# Shaping a minibinder against a bacterial tyrosine phosphatase

The target is a protein-tyrosine-phosphatase from Companilactobacillus paralimentarius: MDAIAKDDILFMDETNRYILLEMPHDGIPEYTADMIFDLTTRGITPVIAHPERNHGIQEDPDKLYDFVKMGCLTQLTSSSYLGVFGKKVQTLTEEIIKANLGFIFSSDAHNFKGRRYLMKEAFEKLEKEEGLRKAQLFNLNARNIINGDDIGDTDFVKISTLSKKKKKFWLF

The starting binder has 73 residues: MRFDLKNFTHEMVLVRRDADGDESAIISVAFDDDDDDPENAAIRAKLERLAARNNAQSPDPDIEFRFVIVPRA

Co-folded model of the target and the binder:
């Protein structure tokens, strides 16, 4: 059983309000919900790193809704949104954002198929696809996290609800 | 739709280098590179202190945190 190692827990602010929570790519460890509950009852908000790259969330995206409902935020990889890791990961990332389950972007600093810091391109896509206000909110969320300030409430939904609406739209 | 991108030319970034030497942006904030803006100065100072604190508290000497400013272009 993989525990979340101490070196995988990373404070994102000086007041210990926000912790980056990395999960293994293979799935969602069984202790994850208990850990999130313990952190949130202590006033600590977990920020789940690259959930779109986690196989457990890929297989059941509504688990991400459950974690956000428990109080988590999410950090999406810019490369995922831009399709660098393939269409399946890109589509899930787009669905996460449309469901209001995405909060900030991150980027690899590596040369990644000839590109570094794909943050500009990700924000350009976000603005084009979801509007200026959503793009501004992602940058504001990052500022609030660094300052240890509250993230504003958003109306988030299950990804499965979005799929049902998309499939039934043409009946009207 | 492009207005915000013209105004924010740089990013303040907290970078983590892991034991394998891979680097990632832990968090980044787009800003206009205005050194006189007190909000920008406060964020910069917080990220610099956070990098130092995380380095001091890390149990793994192969993991390193750095603050950087990068152009968005």

The binder's second strand lies across a hydrophobic patch that includes target M12, A142, I145 and I146. Its helix runs past target E14 and N147, while its terminal loops approach target K120 and F123. All structures and binding effects here are computed, and none has been tested experimentally.

## The second strand and the terminal loops

Will S28P, in the second strand, let the binder engage the target more strongly? No, less strongly, the prediction says. Serine only grazes target M119, N139 and A142, whereas proline rests against S106 and M119. Proline lacks a backbone NH and may suit the strand poorly, so serine stays.

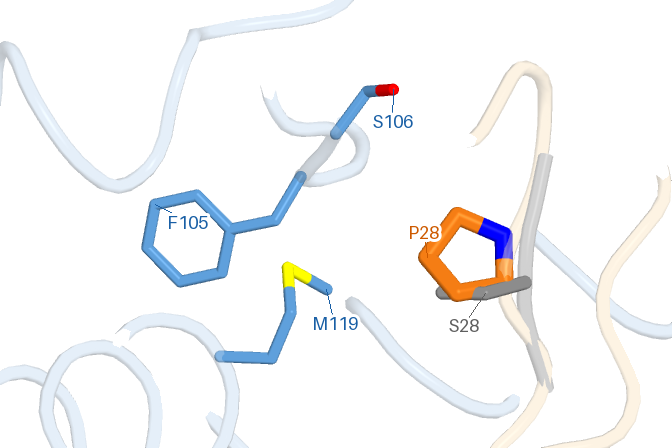
S28P near target F105, S106 and M119, with the old side chain gray, the new one orange and target residues blue. Dashes in these pictures mark polar contacts in a single prediction; the text counts only contacts that most of the models share.

Would you expect R72Y, in the C-terminal loop, to loosen the binder's hold? No, the modelled hold tightens. Both side chains lie against target K120, but tyrosine may be the better neighbor because it brings no positive charge to the lysine. Binder F3 also gains contact with target F123, A135 and N139, although binder A25 leaves target S107. This becomes the best design so far.

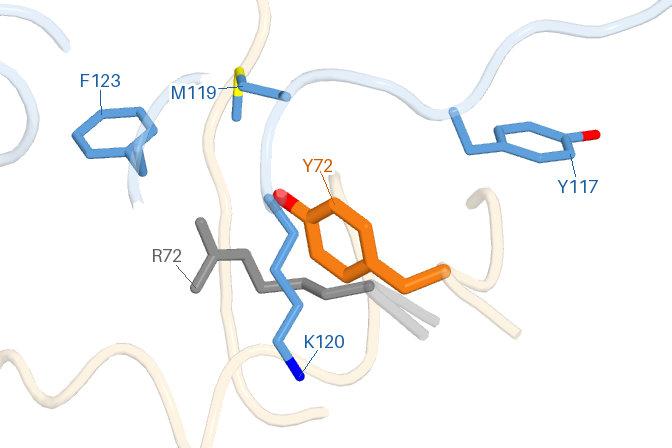
R72Y beside target Y117, M119, K120 and F123.

Take L5Y, K46R and Y72R together: gain, loss or wash? A predicted loss. Binder Y5 adds hydrogen bonds to target F123 and E127, and helix residue R46 adds a salt bridge to target E14. However, the restored R72 has no lasting contact. Undoing the earlier gain may explain the result, though these mutations are not separated.

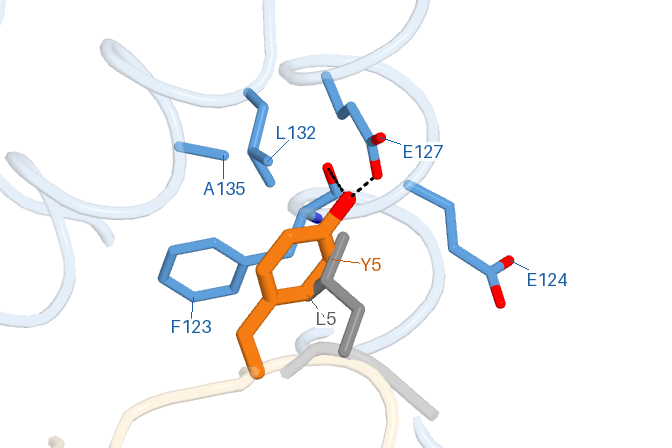
L5Y among target F123, E124, E127, L132 and A135.

Do F3Y, I26K and I27V compromise binding? No, predicted binding is intact, but no better. Binder Y3 adds a hydrogen bond to target E127, and K26 a salt bridge to target E22. The smaller V27 keeps target I146 but loses M12 and I145. These effects may cancel, and none of the mutations is kept.

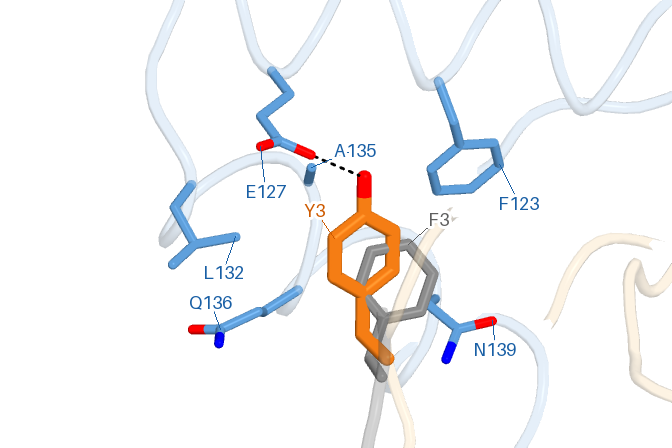
F3Y with target F123, E127, L132, A135, Q136 and N139.

## The hydrophobic patch and its surroundings

Does A42R, in the binder's helix, help or hurt? Neither, by prediction. Alanine makes no steady contact and arginine merely brushes target N147, so the longer side chain seems to have little to grip.

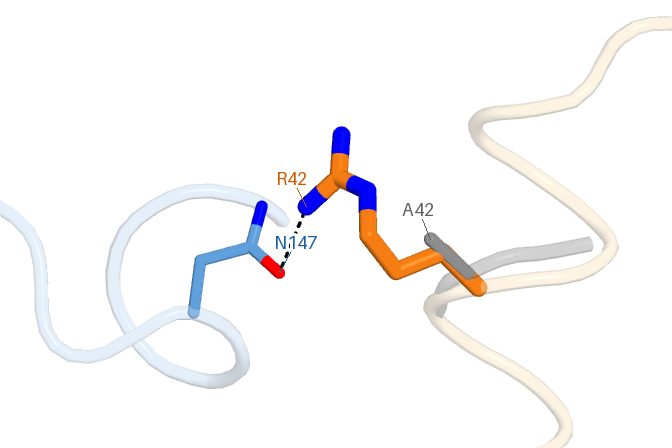
A42R near target N147.

Will I27L make the second strand engage more strongly? No, about as strongly in the model. Leucine keeps isoleucine's contacts with target M12 and I146 but loses I145. The patch appears to accept either hydrophobic shape, and isoleucine stays.

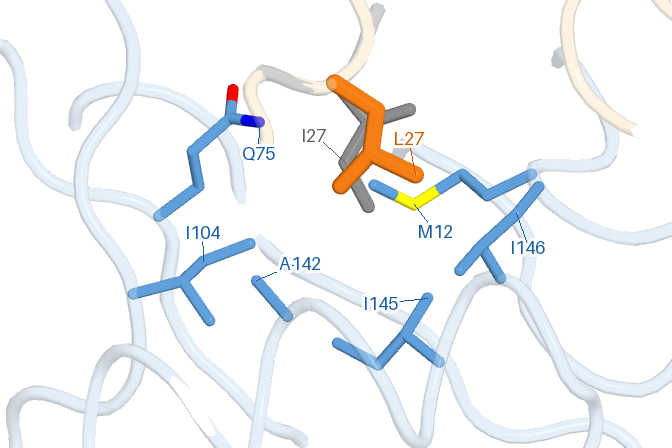
I27L among target M12, A142, I145 and I146.

Would you expect F3I, L5W and V70I to loosen the hold? No, the computed hold is about the same. Binder I3 retains only target Q136, while W5 spreads onto A135, Q136 and N139, which F3 had covered. In the third strand, I70 meets target Y117 just as valine does. One aromatic ring may simply be standing in for another.

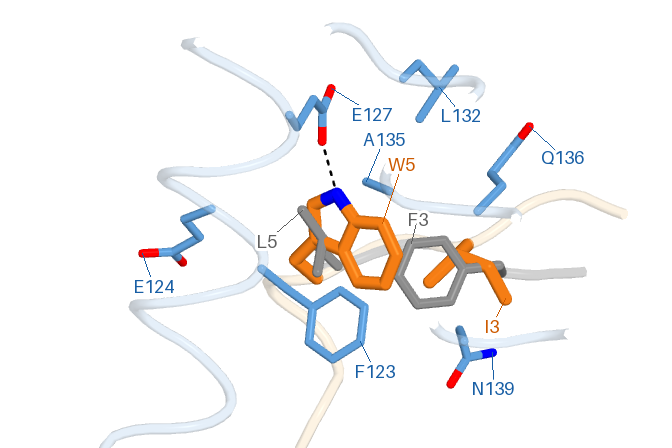
L5W and F3I beside target F123, E127, A135, Q136 and N139.

Is F8I, in the N-terminal loop, a gain, a loss or a wash? A predicted wash. Isoleucine still lies against target K120 and F123, though the backbone hydrogen bond to K120 goes. A ring seems unnecessary here.

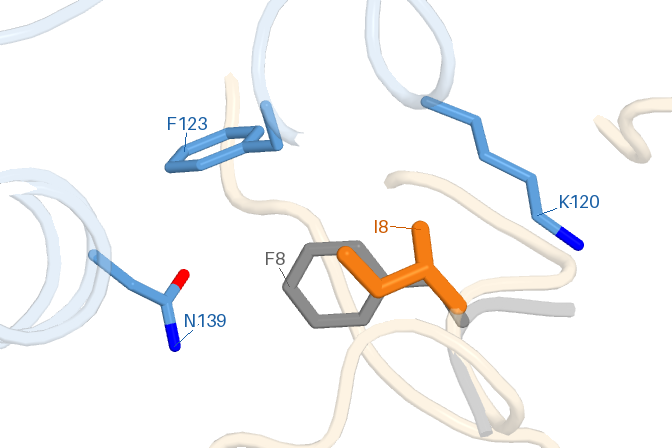
F8I near target K120, F123 and N139.

Can you tell whether G21W, S28W and N40R compromise binding? They do, and the predicted loss is large. Binder W21 finds no stable contact. W28 reaches target F123 but gives up the contact with S106 and the hydrogen bond to the S107 backbone. In the helix, R40 loses asparagine's hydrogen bond to target R143 and may repel that residue. Any of the three could be responsible.

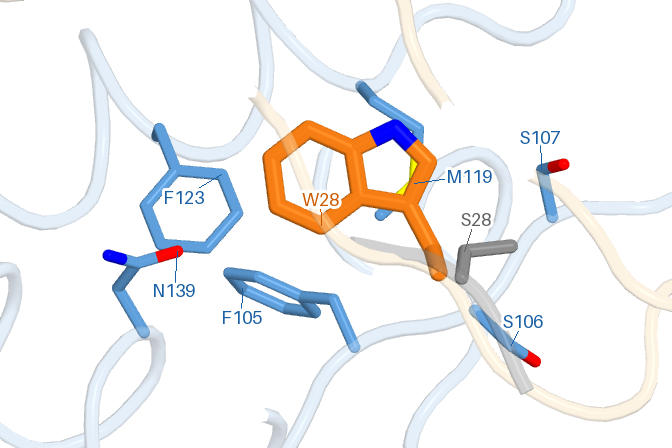
S28W among target S106, S107, M119 and F123.

Does L50F, also in the helix, help or hurt? It hurts predicted binding. Leucine sits against target M12 and D13, and phenylalanine adds F11 and E14, while binder R49 loses its packing against E14. The ring may crowd this partly acidic loop, so touching more residues need not mean a better fit.

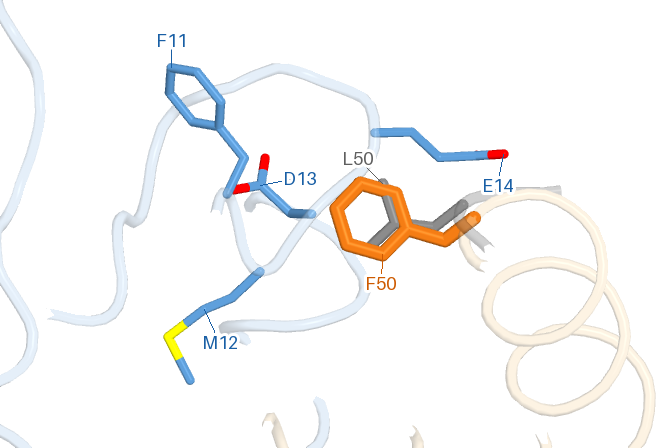
L50F against target F11, M12, D13 and E14.

Will I27K, K46Y and Y72F let the binder engage more strongly? No, far less strongly by prediction, and the binder cannot be placed reliably. Previously, binder I27 met the hydrophobic patch, K46 hydrogen-bonded to target N147, and Y72 lay against target K120. Burying lysine's charge in the patch is a plausible cause, but this mutant cannot establish it.

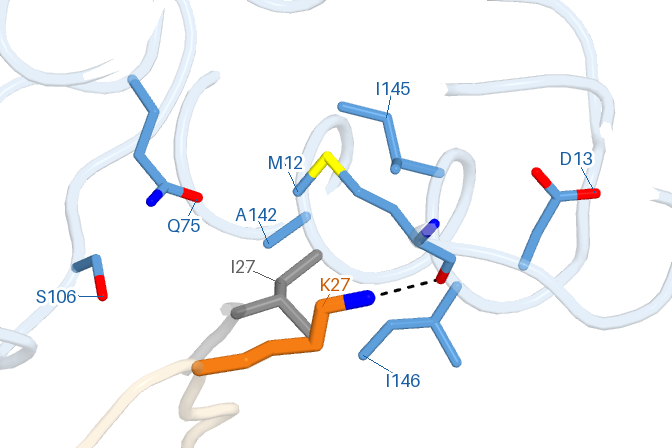
I27K near target M12, A142, I145 and I146.

## The outer strands and flanking loops

Would you expect E11N, in the first strand, to loosen the hold? No, the predicted hold is essentially unchanged. Asparagine stays against target M119 but drops glutamate's hydrogen bond to S107, which suggests that this bond is dispensable.

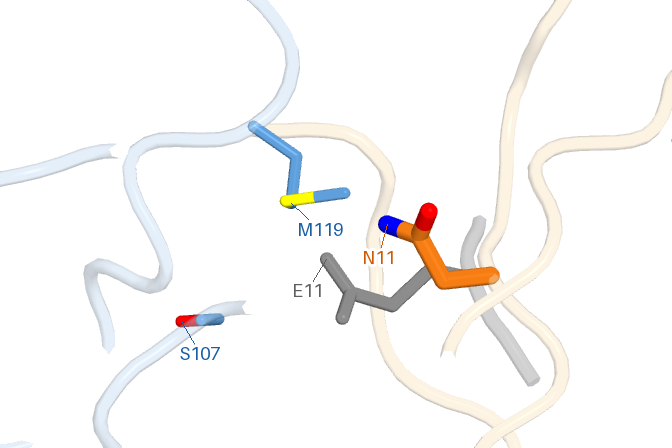
E11N beside target S107 and M119.

What about L5P, F31M and Q57N: gain, loss or wash? A predicted gain. Binder P5 keeps leucine's contacts with target F123 and E127 and adds E124 and A135, perhaps while stiffening the loop. The flexible M31 settles against target R143, which phenylalanine hardly reached. Helix position 57 makes no steady contact either way. No single mutation can take the credit, and all three join R72Y in the best design so far.

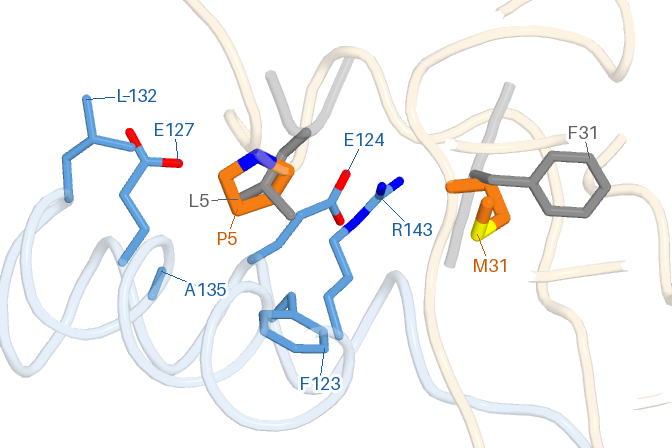
L5P and F31M with target F123, E124, E127, A135 and R143.

Does P71R, in the third strand, compromise binding? No, computed binding holds level. Neither residue keeps a contact with the target, and shifts at the binder's N-terminus bring no net benefit.

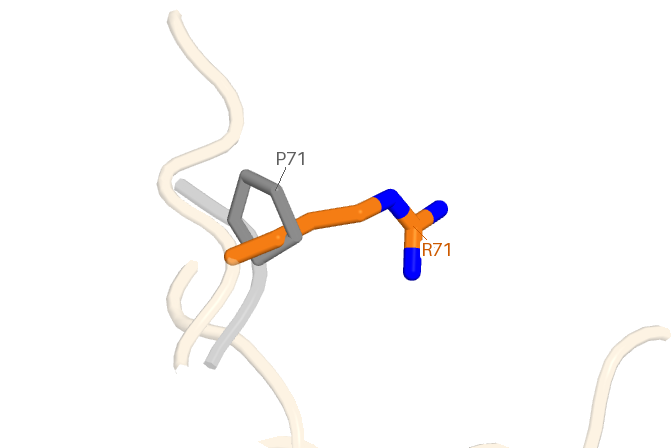
P71R, with no target residue close enough to be drawn.

Do A30P, R53K and V70I help or hurt? Neither, in the prediction. Binder P30 loses alanine's backbone hydrogen bond to target N139 but adds contact with M119. K53 preserves arginine's hydrogen bonds to target N16 and the E14 backbone, and I70 trades target Y117 for F112. Evidently proline can be tolerated at this point in the strand, at least in this combination.

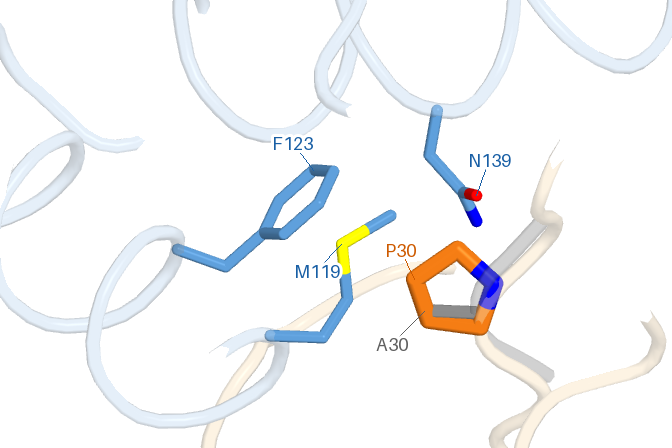
A30P near target M119, F123 and N139.

Will V15N let the first strand engage more strongly? No, about as strongly in the model. Valine only skims target Y117 and asparagine makes no lasting contact, so there is probably little to lose.

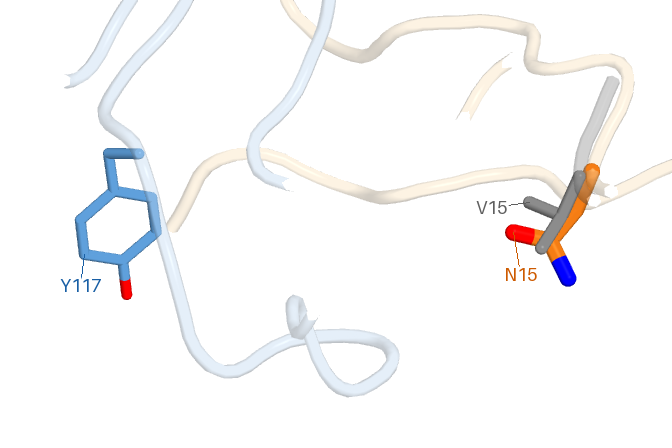
V15N near target Y117.

Would you expect P59I, in the loop after the helix, to loosen the hold? No, the modelled hold stays much the same. Proline rests on target D7 and isoleucine scarcely reaches it, suggesting that this peripheral contact matters little.

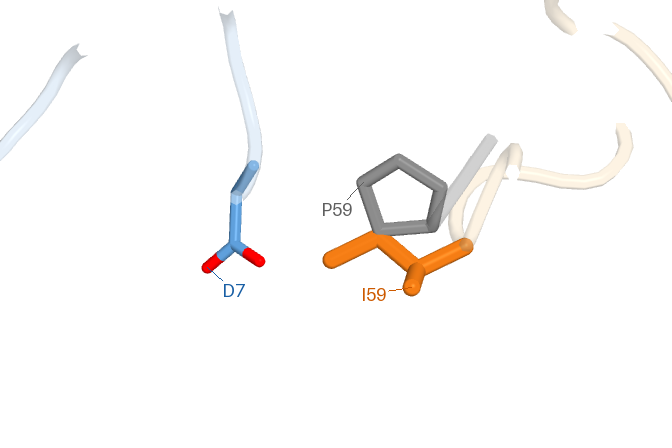
P59I beside target D7.

## What the target wants

The best design overall carries L5P, F31M, Q57N and R72Y. It is predicted to bind better than the starting design, with a confidently modelled interface: MRFDPKNFTHEMVLVRRDADGDESAIISVAMDDDDDDPENAAIRAKLERLAARNNANSPDPDIEFRFVIVPYA

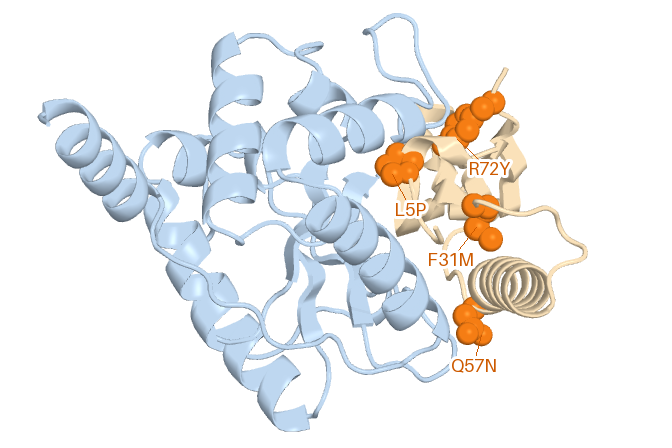
The final complex, with the target pale blue, the binder pale orange and the side chains that differ from the start as orange spheres.

The predictions favor a hydrophobic core, with binder I27, V29, I43 and L47 gathered around target I146. Position 27 accepts leucine as well as isoleucine, while position 50 prefers leucine to phenylalanine. Around this core, the favored design keeps a small serine at 28, and polar binder residues N40, K46, R49 and R53 pair with target R143, N147, E14 and N16, respectively.

At the edges, the models favor tyrosine over arginine at binder position 72, beside target K120, the only improvement traced to one mutation. They also favor P5 against target F123 and M31 against target R143, though only as a set with N57.

The predictions argue against proline at binder position 28 and phenylalanine at 50. Less certainly, since these came in combinations, they warn against lysine at 27, tryptophan at 28 and arginine at 40. The mutations tried at binder positions 15, 42, 59 and 71, on the fringe of the site or beyond it, offer no predicted gain.